User: The target is a bacterial DUF1911 domain-containing protein: METRDRLFTEEQYIKQLAKYTTRIEKLNSMIEQSEKDGDEISPDLYGRLFDCRVYTIVTMYSMGENLESIKSNYILTINVLEKCWTPYGYYVQMLWLLSIGIMLEYDNNVIDKLRVLIDMKEVKDRVYDVLLNYRFPERKEMADCVFDAVPYRAILEVSDLAKTNKLQATKRLEKYLKREWYRGHSDCAWHDDHKYGIIHDGYWSFESGALVKVLGLDDSSLKGLPYYPYDMVHWNDNIK

The starting design is a 69-residue minibinder: MSERLAFEILMKAKRIIEMVKDDPSDIKDFKDELEKLEKRMEELVREYPDDEEYKEILEELREFLAKLR

Backbone model:
Amino acid sequence: METRDRLFTEEQYIKQLAKYTTRIEKLNSMIEQSEKDGDEISPDLYGRLFDCRVYTIVTMYSMGENLESIKSNYILTINVLEKCWTPYGYYVQMLWLLSIGIMLEYDNNVIDKLRVLIDMKEVKDRVYDVLLNYRFPERKEMADCVFDAVPYRAILEVSDLAKTNKLQATKRLEKYLKREWYRGHSDCAWHDDHKYGIIHDGYWSFESGALVKVLGLDDSSLKGLPYYPYDMVHWNDNIK
Amino acid sequence: MSERLAFEILMKAKRIIEMVKDDPSDIKDFKDELEKLEKRMEELVREYPDDEEYKEILEELREFLAKLR
Repeated sequence: METRDRLFTEEQYIKQLAKYTTRIEKLNSMIEQSEKDGDEISPDLYGRLFDCRVYTIVTMYSMGENLESIKSNYILTINVLEKCWTPYGYYVQMLWLLSIGIMLEYDNNVIDKLRVLIDMKEVKDRVYDVLLNYRFPERKEMADCVFDAVPYRAILEVSDLAKTNKLQATKRLEKYLKREWYRGHSDCAWHDDHKYGIIHDGYWSFESGALVKVLGLDDSSLKGLPYYPYDMVHWNDNIK
Repeated sequence: MSERLAFEILMKAKRIIEMVKDDPSDIKDFKDELEKLEKRMEELVREYPDDEEYKEILEELREFLAKLR
């Protein structure tokens, strides 16, 4: 199998997925036992389960998995996120899940679960609004700010440019991928993990792929760029 | 320090701890990162003294660092 992120080998990804599977089984058993005992389950336990599930999705993509095989894990991941999401704790992972669901064209009832969480917390964010308003046109407001300027002010700029000049929007997105994305995520827990040779889920700007779809951009110049999830944006090209 | 940055520091500490547990023979390779995370977790414990999780993670980092000294 040809891997999509080549910083790990297929064998390394297989070993990593097996570790996540074992952890998920253990965490599910702990949650199930707590439910049987009538105990309140801490957000930390759900958070640990969510981490394993969301990183499983990223690892599957990086390894080169068929994109249709991701869906069952995605649905399970959304169900756990409902138990533990906060705007400050899992901003990036919510962005990943919105983006993946948009690119893979999942049903609105799945995506609506994410919308409800975001709207309930009243997050003011152009990044979430651009993605959500694409799937939920009854949402009319578009924030004039981003939750985190580094690196996501770039997304606000791409969104604004796309209103009048899609070519310039694509060029701005190209700069984001090439010059800003990796460094702009330097504070994320997964950043630089590959250097230790133990864990590497993959480095993907899922939001860039979602923006291409949402804004109707021509991504031919983005194919092969670092972090750009070209296969996910074009998942449907070869299904039929 | 913002809540989002605090979260990412906590999650980085948890990931490094898991990597060290998965392969303890590599603990020396993490020395610099463990020391950086210890300092960052000390800041979090000072800023959020009622959060027991920050304290628990700081103690776990210190246990690994003690093995290197």

Where do they meet?

Reply: The binder's first helix lies across a charged surface that includes target R23, D44, D193 and D201. One end reaches target Y88 to Y90, and the middle follows the loop from D187 to H191. The second helix rests against target Y196 and I198. All structures and binding effects here are predicted, and none is measured.

User: Call the best design so far the parent. What happens with K to F at position 12 and M to H at position 19?

Reply: The calculation strongly disfavors this variant, so the parent stays. Binder K12 hydrogen-bonds to the backbone of target A189 and H191 and forms a salt bridge with D193, whereas phenylalanine offers only packing. Binder R15 also trades its bridge to target D193 for one to D51. These changes may outweigh the hydrogen bond that binder H19 gains to target R23, though neither swap is tested alone.

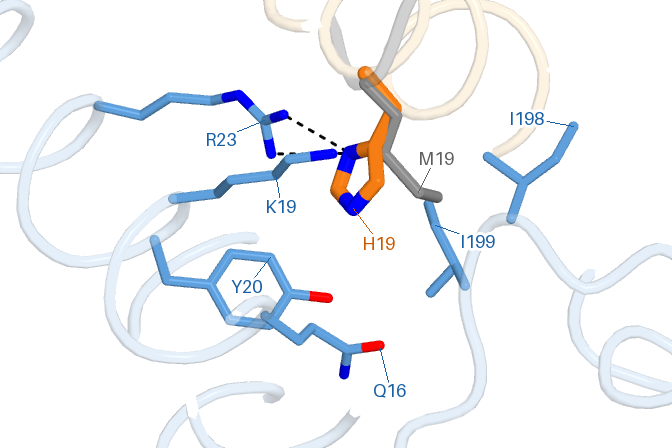
M to H at position 19 near target K19, R23, I198 and I199, with the old binder laid onto the new pose, the old side chain gray, the new one orange and target residues blue. The close-ups each come from a single predicted structure, whose polar contacts are dashed; the text follows the consensus of the predictions, so the two can differ.

User: What about M to A at position 19 with D to N at position 26?

Reply: This pair is favored and becomes the parent. Binder A19 keeps methionine's contact with target I199 but lets go of I198. Binder N26 now rests against that isoleucine, which the aspartate only grazed. An uncharged amide may suit a nonpolar neighbor better, but either swap could account for the gain.

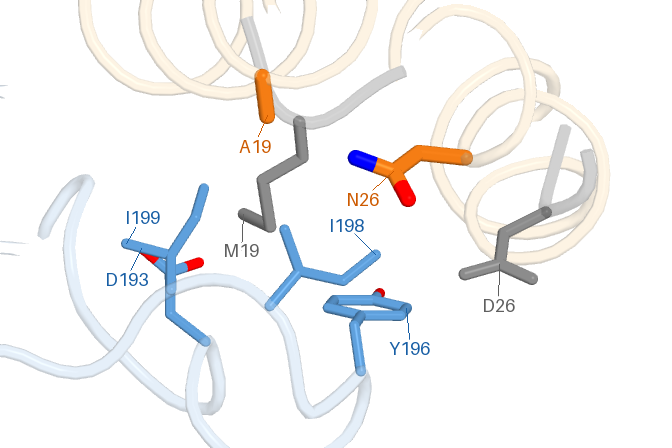
M to A at position 19 and D to N at position 26, beside target I198 and I199.

User: And K to Y at position 14 with R to F at position 15?

Reply: They are strongly disfavored and are dropped. In the parent, binder K14 pairs with target D44, and binder R15 with target D193 and D201. Uncharged rings cannot form those salt bridges, which is a plausible cause. The variant cannot be placed reliably on the target, so its own contacts are unknown.

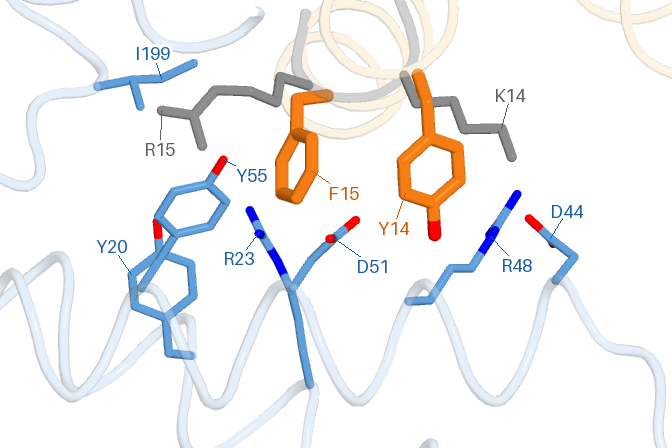
K to Y at position 14 and R to F at position 15, laid onto the parent's pose near target D44, R48 and Y55.

User: How does E to A at position 3 fare with F to D at position 30?

Reply: The calculation disfavors it. Binder A3 still touches target Y88. Binder F30 lies against both target Y196 and I198, while aspartate reaches only Y196. Nearby, binder D29 loses target I198, and binder E33 loses its hydrogen bond to target Y196. A short, charged side chain probably covers this hydrophobic patch poorly.

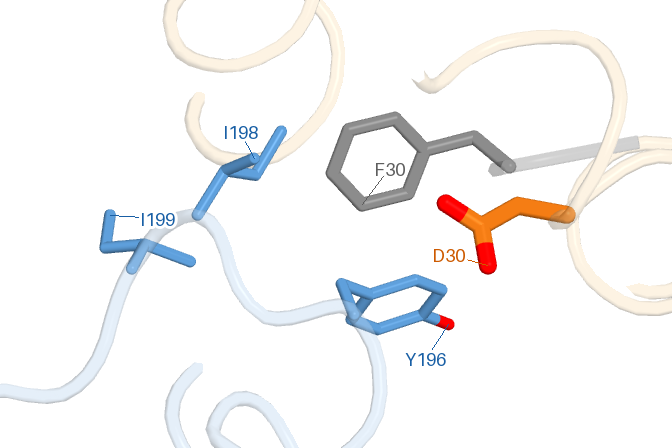
F to D at position 30, with target Y196, I198 and I199.

User: What comes of E to N at both positions 8 and 18?

Reply: The calculation has no real preference, so the parent stands. Binder N8 hydrogen-bonds to target D187, replacing glutamate's bond to the A189 backbone, which may be an even trade. Binder N18 still touches target R23 but gives up the salt bridge.

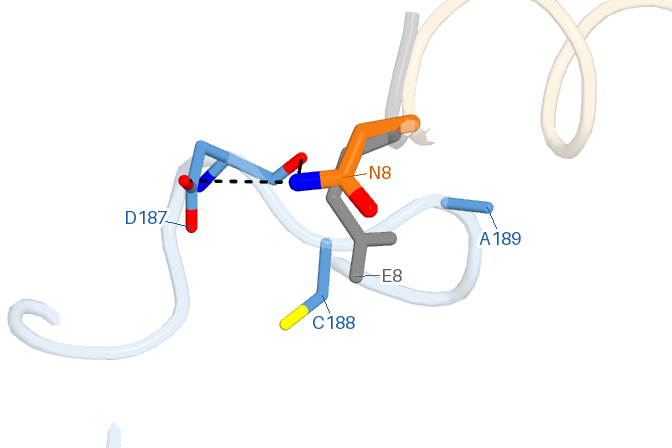
E to N at position 8, with target D187, C188 and A189.

User: What about E to L at position 3 and F to H at position 30?

Reply: This variant is heavily disfavored. Binder L3 keeps the contact with target Y88, and binder H30 keeps target Y196, but binder positions 29 and 30 both lose target I198. The same loss accompanies aspartate at 30, suggesting that the patch prefers phenylalanine's nonpolar ring. The contacts do not explain why the penalty is larger here.

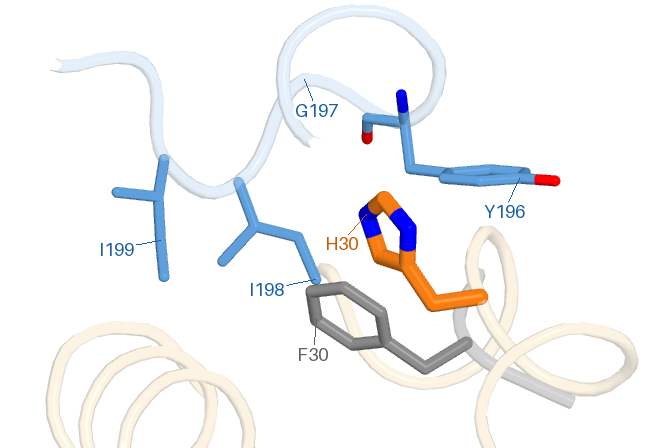
F to H at position 30, with target Y196 through I199.

User: And K to R at position 12 with E to D at position 18?

Reply: They come out about level with the parent, which is retained. Binder R12 loses the hydrogen bond to target H191 but preserves the A189 backbone bond and D193 salt bridge, so it seems to do most of lysine's job. Binder D18 touches target R23 without the former salt bridge.

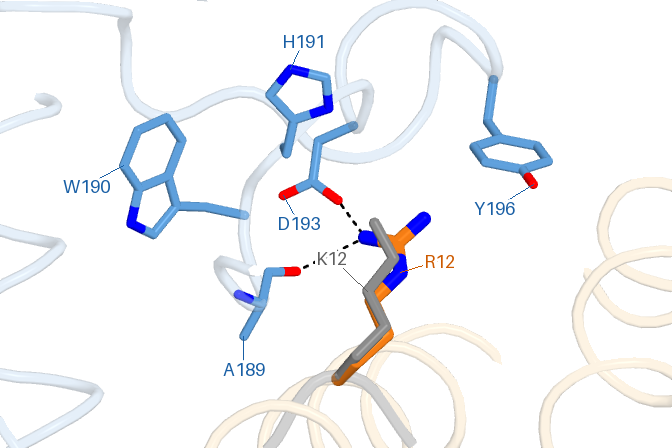
K to R at position 12, with target A189, H191 and D193.

User: Suppose E to D at position 18 comes with E to R at position 3?

Reply: That is neither favored nor disfavored. Binder R3 stays against target Y88 and adds a hydrogen bond to it, while binder D18 here keeps the bridge to target R23. Position 3 appears to tolerate even a reversed charge, which points toward position 30 as the source of the earlier penalties.

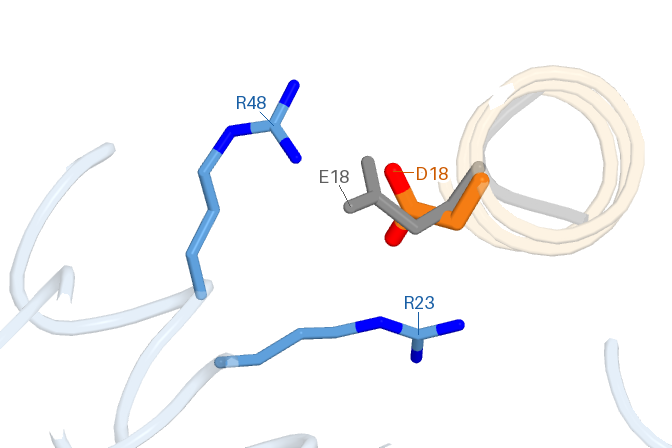
E to D at position 18, with target R23 and R48.

User: What do M to K at position 11 and A to E at position 19 do?

Reply: The calculation favors them, and both enter the parent. Binder M11 only brushes the target, whereas K11 hydrogen-bonds to target Q93 and the G89 backbone. Binder E19 keeps alanine's contact with target I199, adds I198, and forms salt bridges with target K19 and R23. Glutamate seems well suited to this boundary, with its carbons against the isoleucines and its charge beside basic residues. The pair does not separate the two contributions.

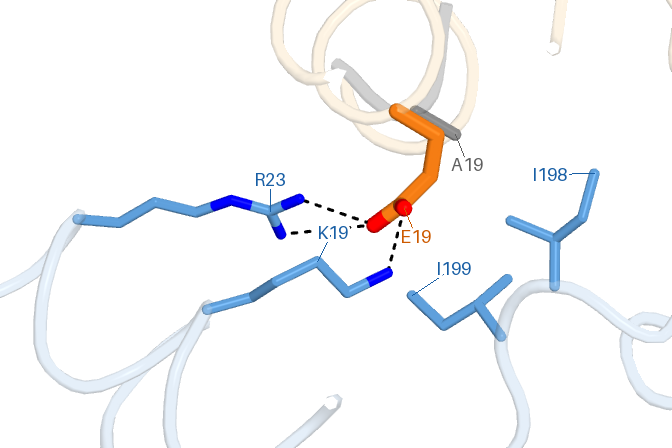
A to E at position 19, with target K19, R23, I198 and I199.

User: How about K to N at position 11 and E to W at position 18?

Reply: The result is essentially unchanged, and neither swap is kept. Binder N11 loses lysine's hydrogen bonds and hardly reaches the target. Binder W18 exchanges salt bridges with target R23 and R48 for packing against those residues, L27 and C52. The packing may offset the lost bonds, or both swaps may matter little.

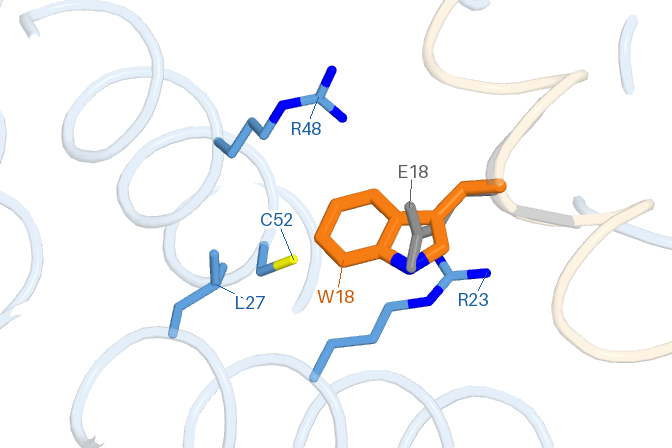
E to W at position 18, with target R23, L27, R48 and C52.

User: And F to T at position 7 with E to Q at position 18?

Reply: The calculation is indifferent to this pair. Binder F7 spans target Y88, G89 and Y90, while threonine meets only G89. Binder Q18 touches target R23 but forms no salt bridges. The contacts do not explain why these losses cost so little.

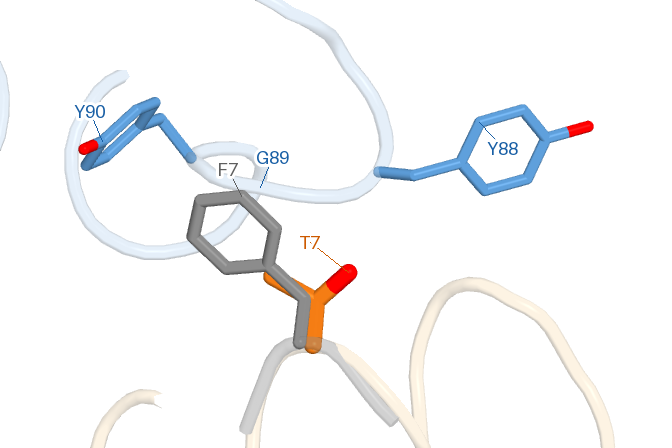
F to T at position 7, with target Y88, G89 and Y90.

User: What happens with E to Y at both positions 19 and 33?

Reply: The variant is disfavored. Binder Y19 keeps target I198 and I199 and hydrogen-bonds to Q16, but the bridges to target K19 and R23 disappear, as does binder E18's bridge to that arginine. Binder Y33 touches target Y196 without glutamate's hydrogen bond. Lost charge pairing is a likely cause, though position 33 may contribute.

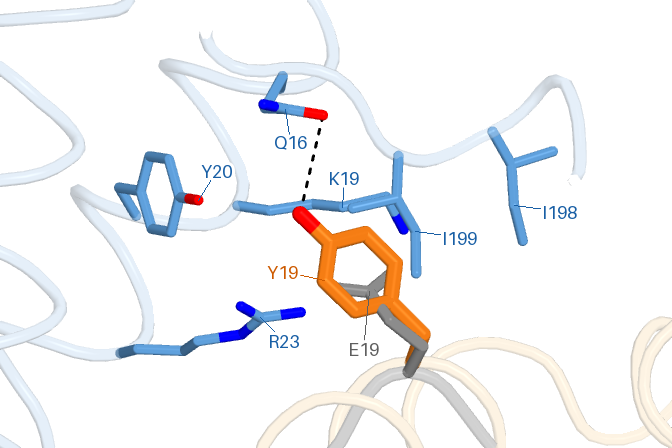
E to Y at position 19, with target Q16, K19, R23, I198 and I199.

User: What about K to W at position 14 and E to W at position 18?

Reply: This roughly ties with the parent, which stays. Binder W14 remains against target R48, losing both the bridge to target D44 and lysine's like-charge encounter with R48, effects that may cancel. Binder W18 trades its bridges for packing against target R23, K26 and L27. Since a ring is tolerated at 14, the earlier penalty at positions 14 and 15 more likely reflects losing binder R15.

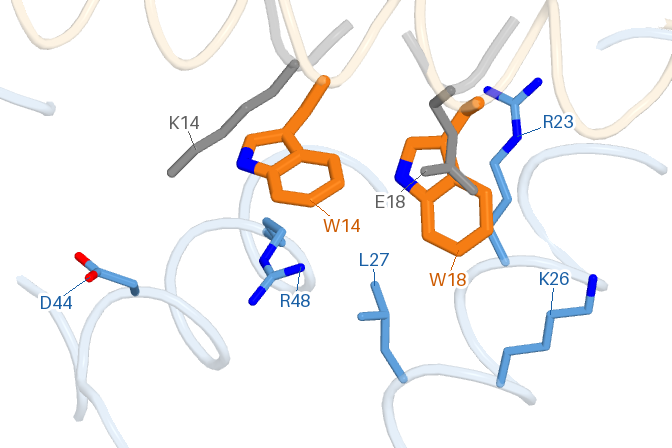
K to W at position 14 and E to W at position 18, with target R23, K26, L27, D44 and R48.

User: And R to T at position 4 with E to D at position 18?

Reply: The calculation leans neither way. Binder R4 lies against target Y88 and pairs with D148, while threonine scarcely reaches either. Binder D18 loses its bridges and just skims target R23. These salt bridges appear dispensable, perhaps because water competes well for the charges.

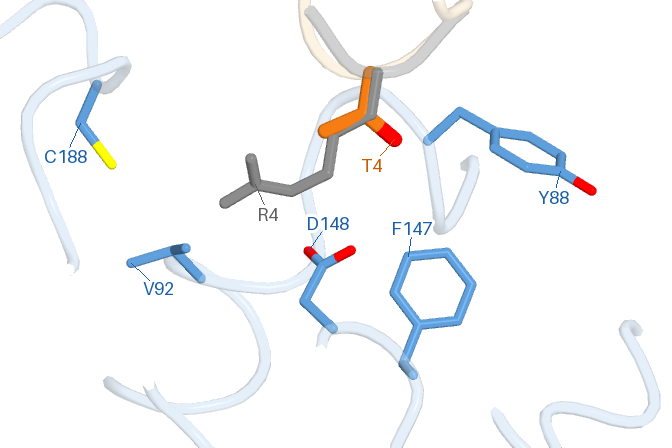
R to T at position 4, with target Y88, F147 and D148.

User: How does K to R at position 12 fare with E to A at position 19?

Reply: It is disfavored by the calculation. Binder R12 again keeps target A189 and D193 while losing H191. Binder A19 retains target I199 but loses I198 and the bridges to target K19 and R23. Because arginine at 12 is tolerated in an earlier pair, removing binder E19 is the likelier cause.

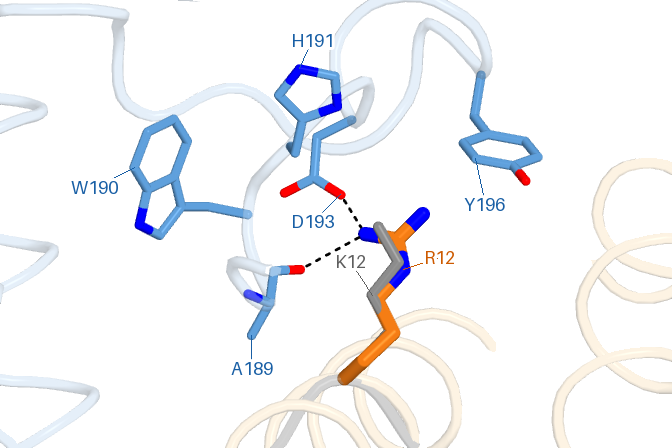
K to R at position 12, beside target A189, W190, H191 and D193.

User: Which design is best overall?

Reply: It carries M to K at position 11, M to E at position 19 and D to N at position 26. The calculation strongly favors it over the start, and its interface is predicted with confidence.

Its sequence is: MSERLAFEILKKAKRIIEEVKDDPSNIKDFKDELEKLEKRMEELVREYPDDEEYKEILEELREFLAKLR

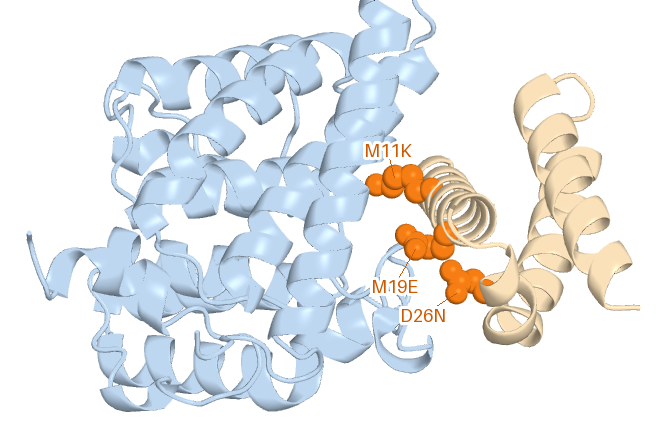
The final complex, with the target pale blue, the binder pale orange and side chains that differ from the start as orange spheres.

User: What does this target want from a binder?

Reply: Since the swaps come in pairs, each position's role is an inference. The predictions favor positive side chains at binder positions 12 and 15: lysine or arginine at 12 for target D193 and the A189 backbone, and arginine at 15 for target D193 and D201. They favor glutamate at binder position 19, facing target K19 and R23, and phenylalanine at 30, covering target Y196 and I198. Binder K11 and N26 belong to favored pairs, with less evidence for their separate value.

Binder positions 3, 4, 7, 8, 14 and especially 18 each accept a substitution with little predicted effect. The calculation argues against aromatic rings in place of the charges at 12, 15 and 19, and against polar or charged side chains at 30.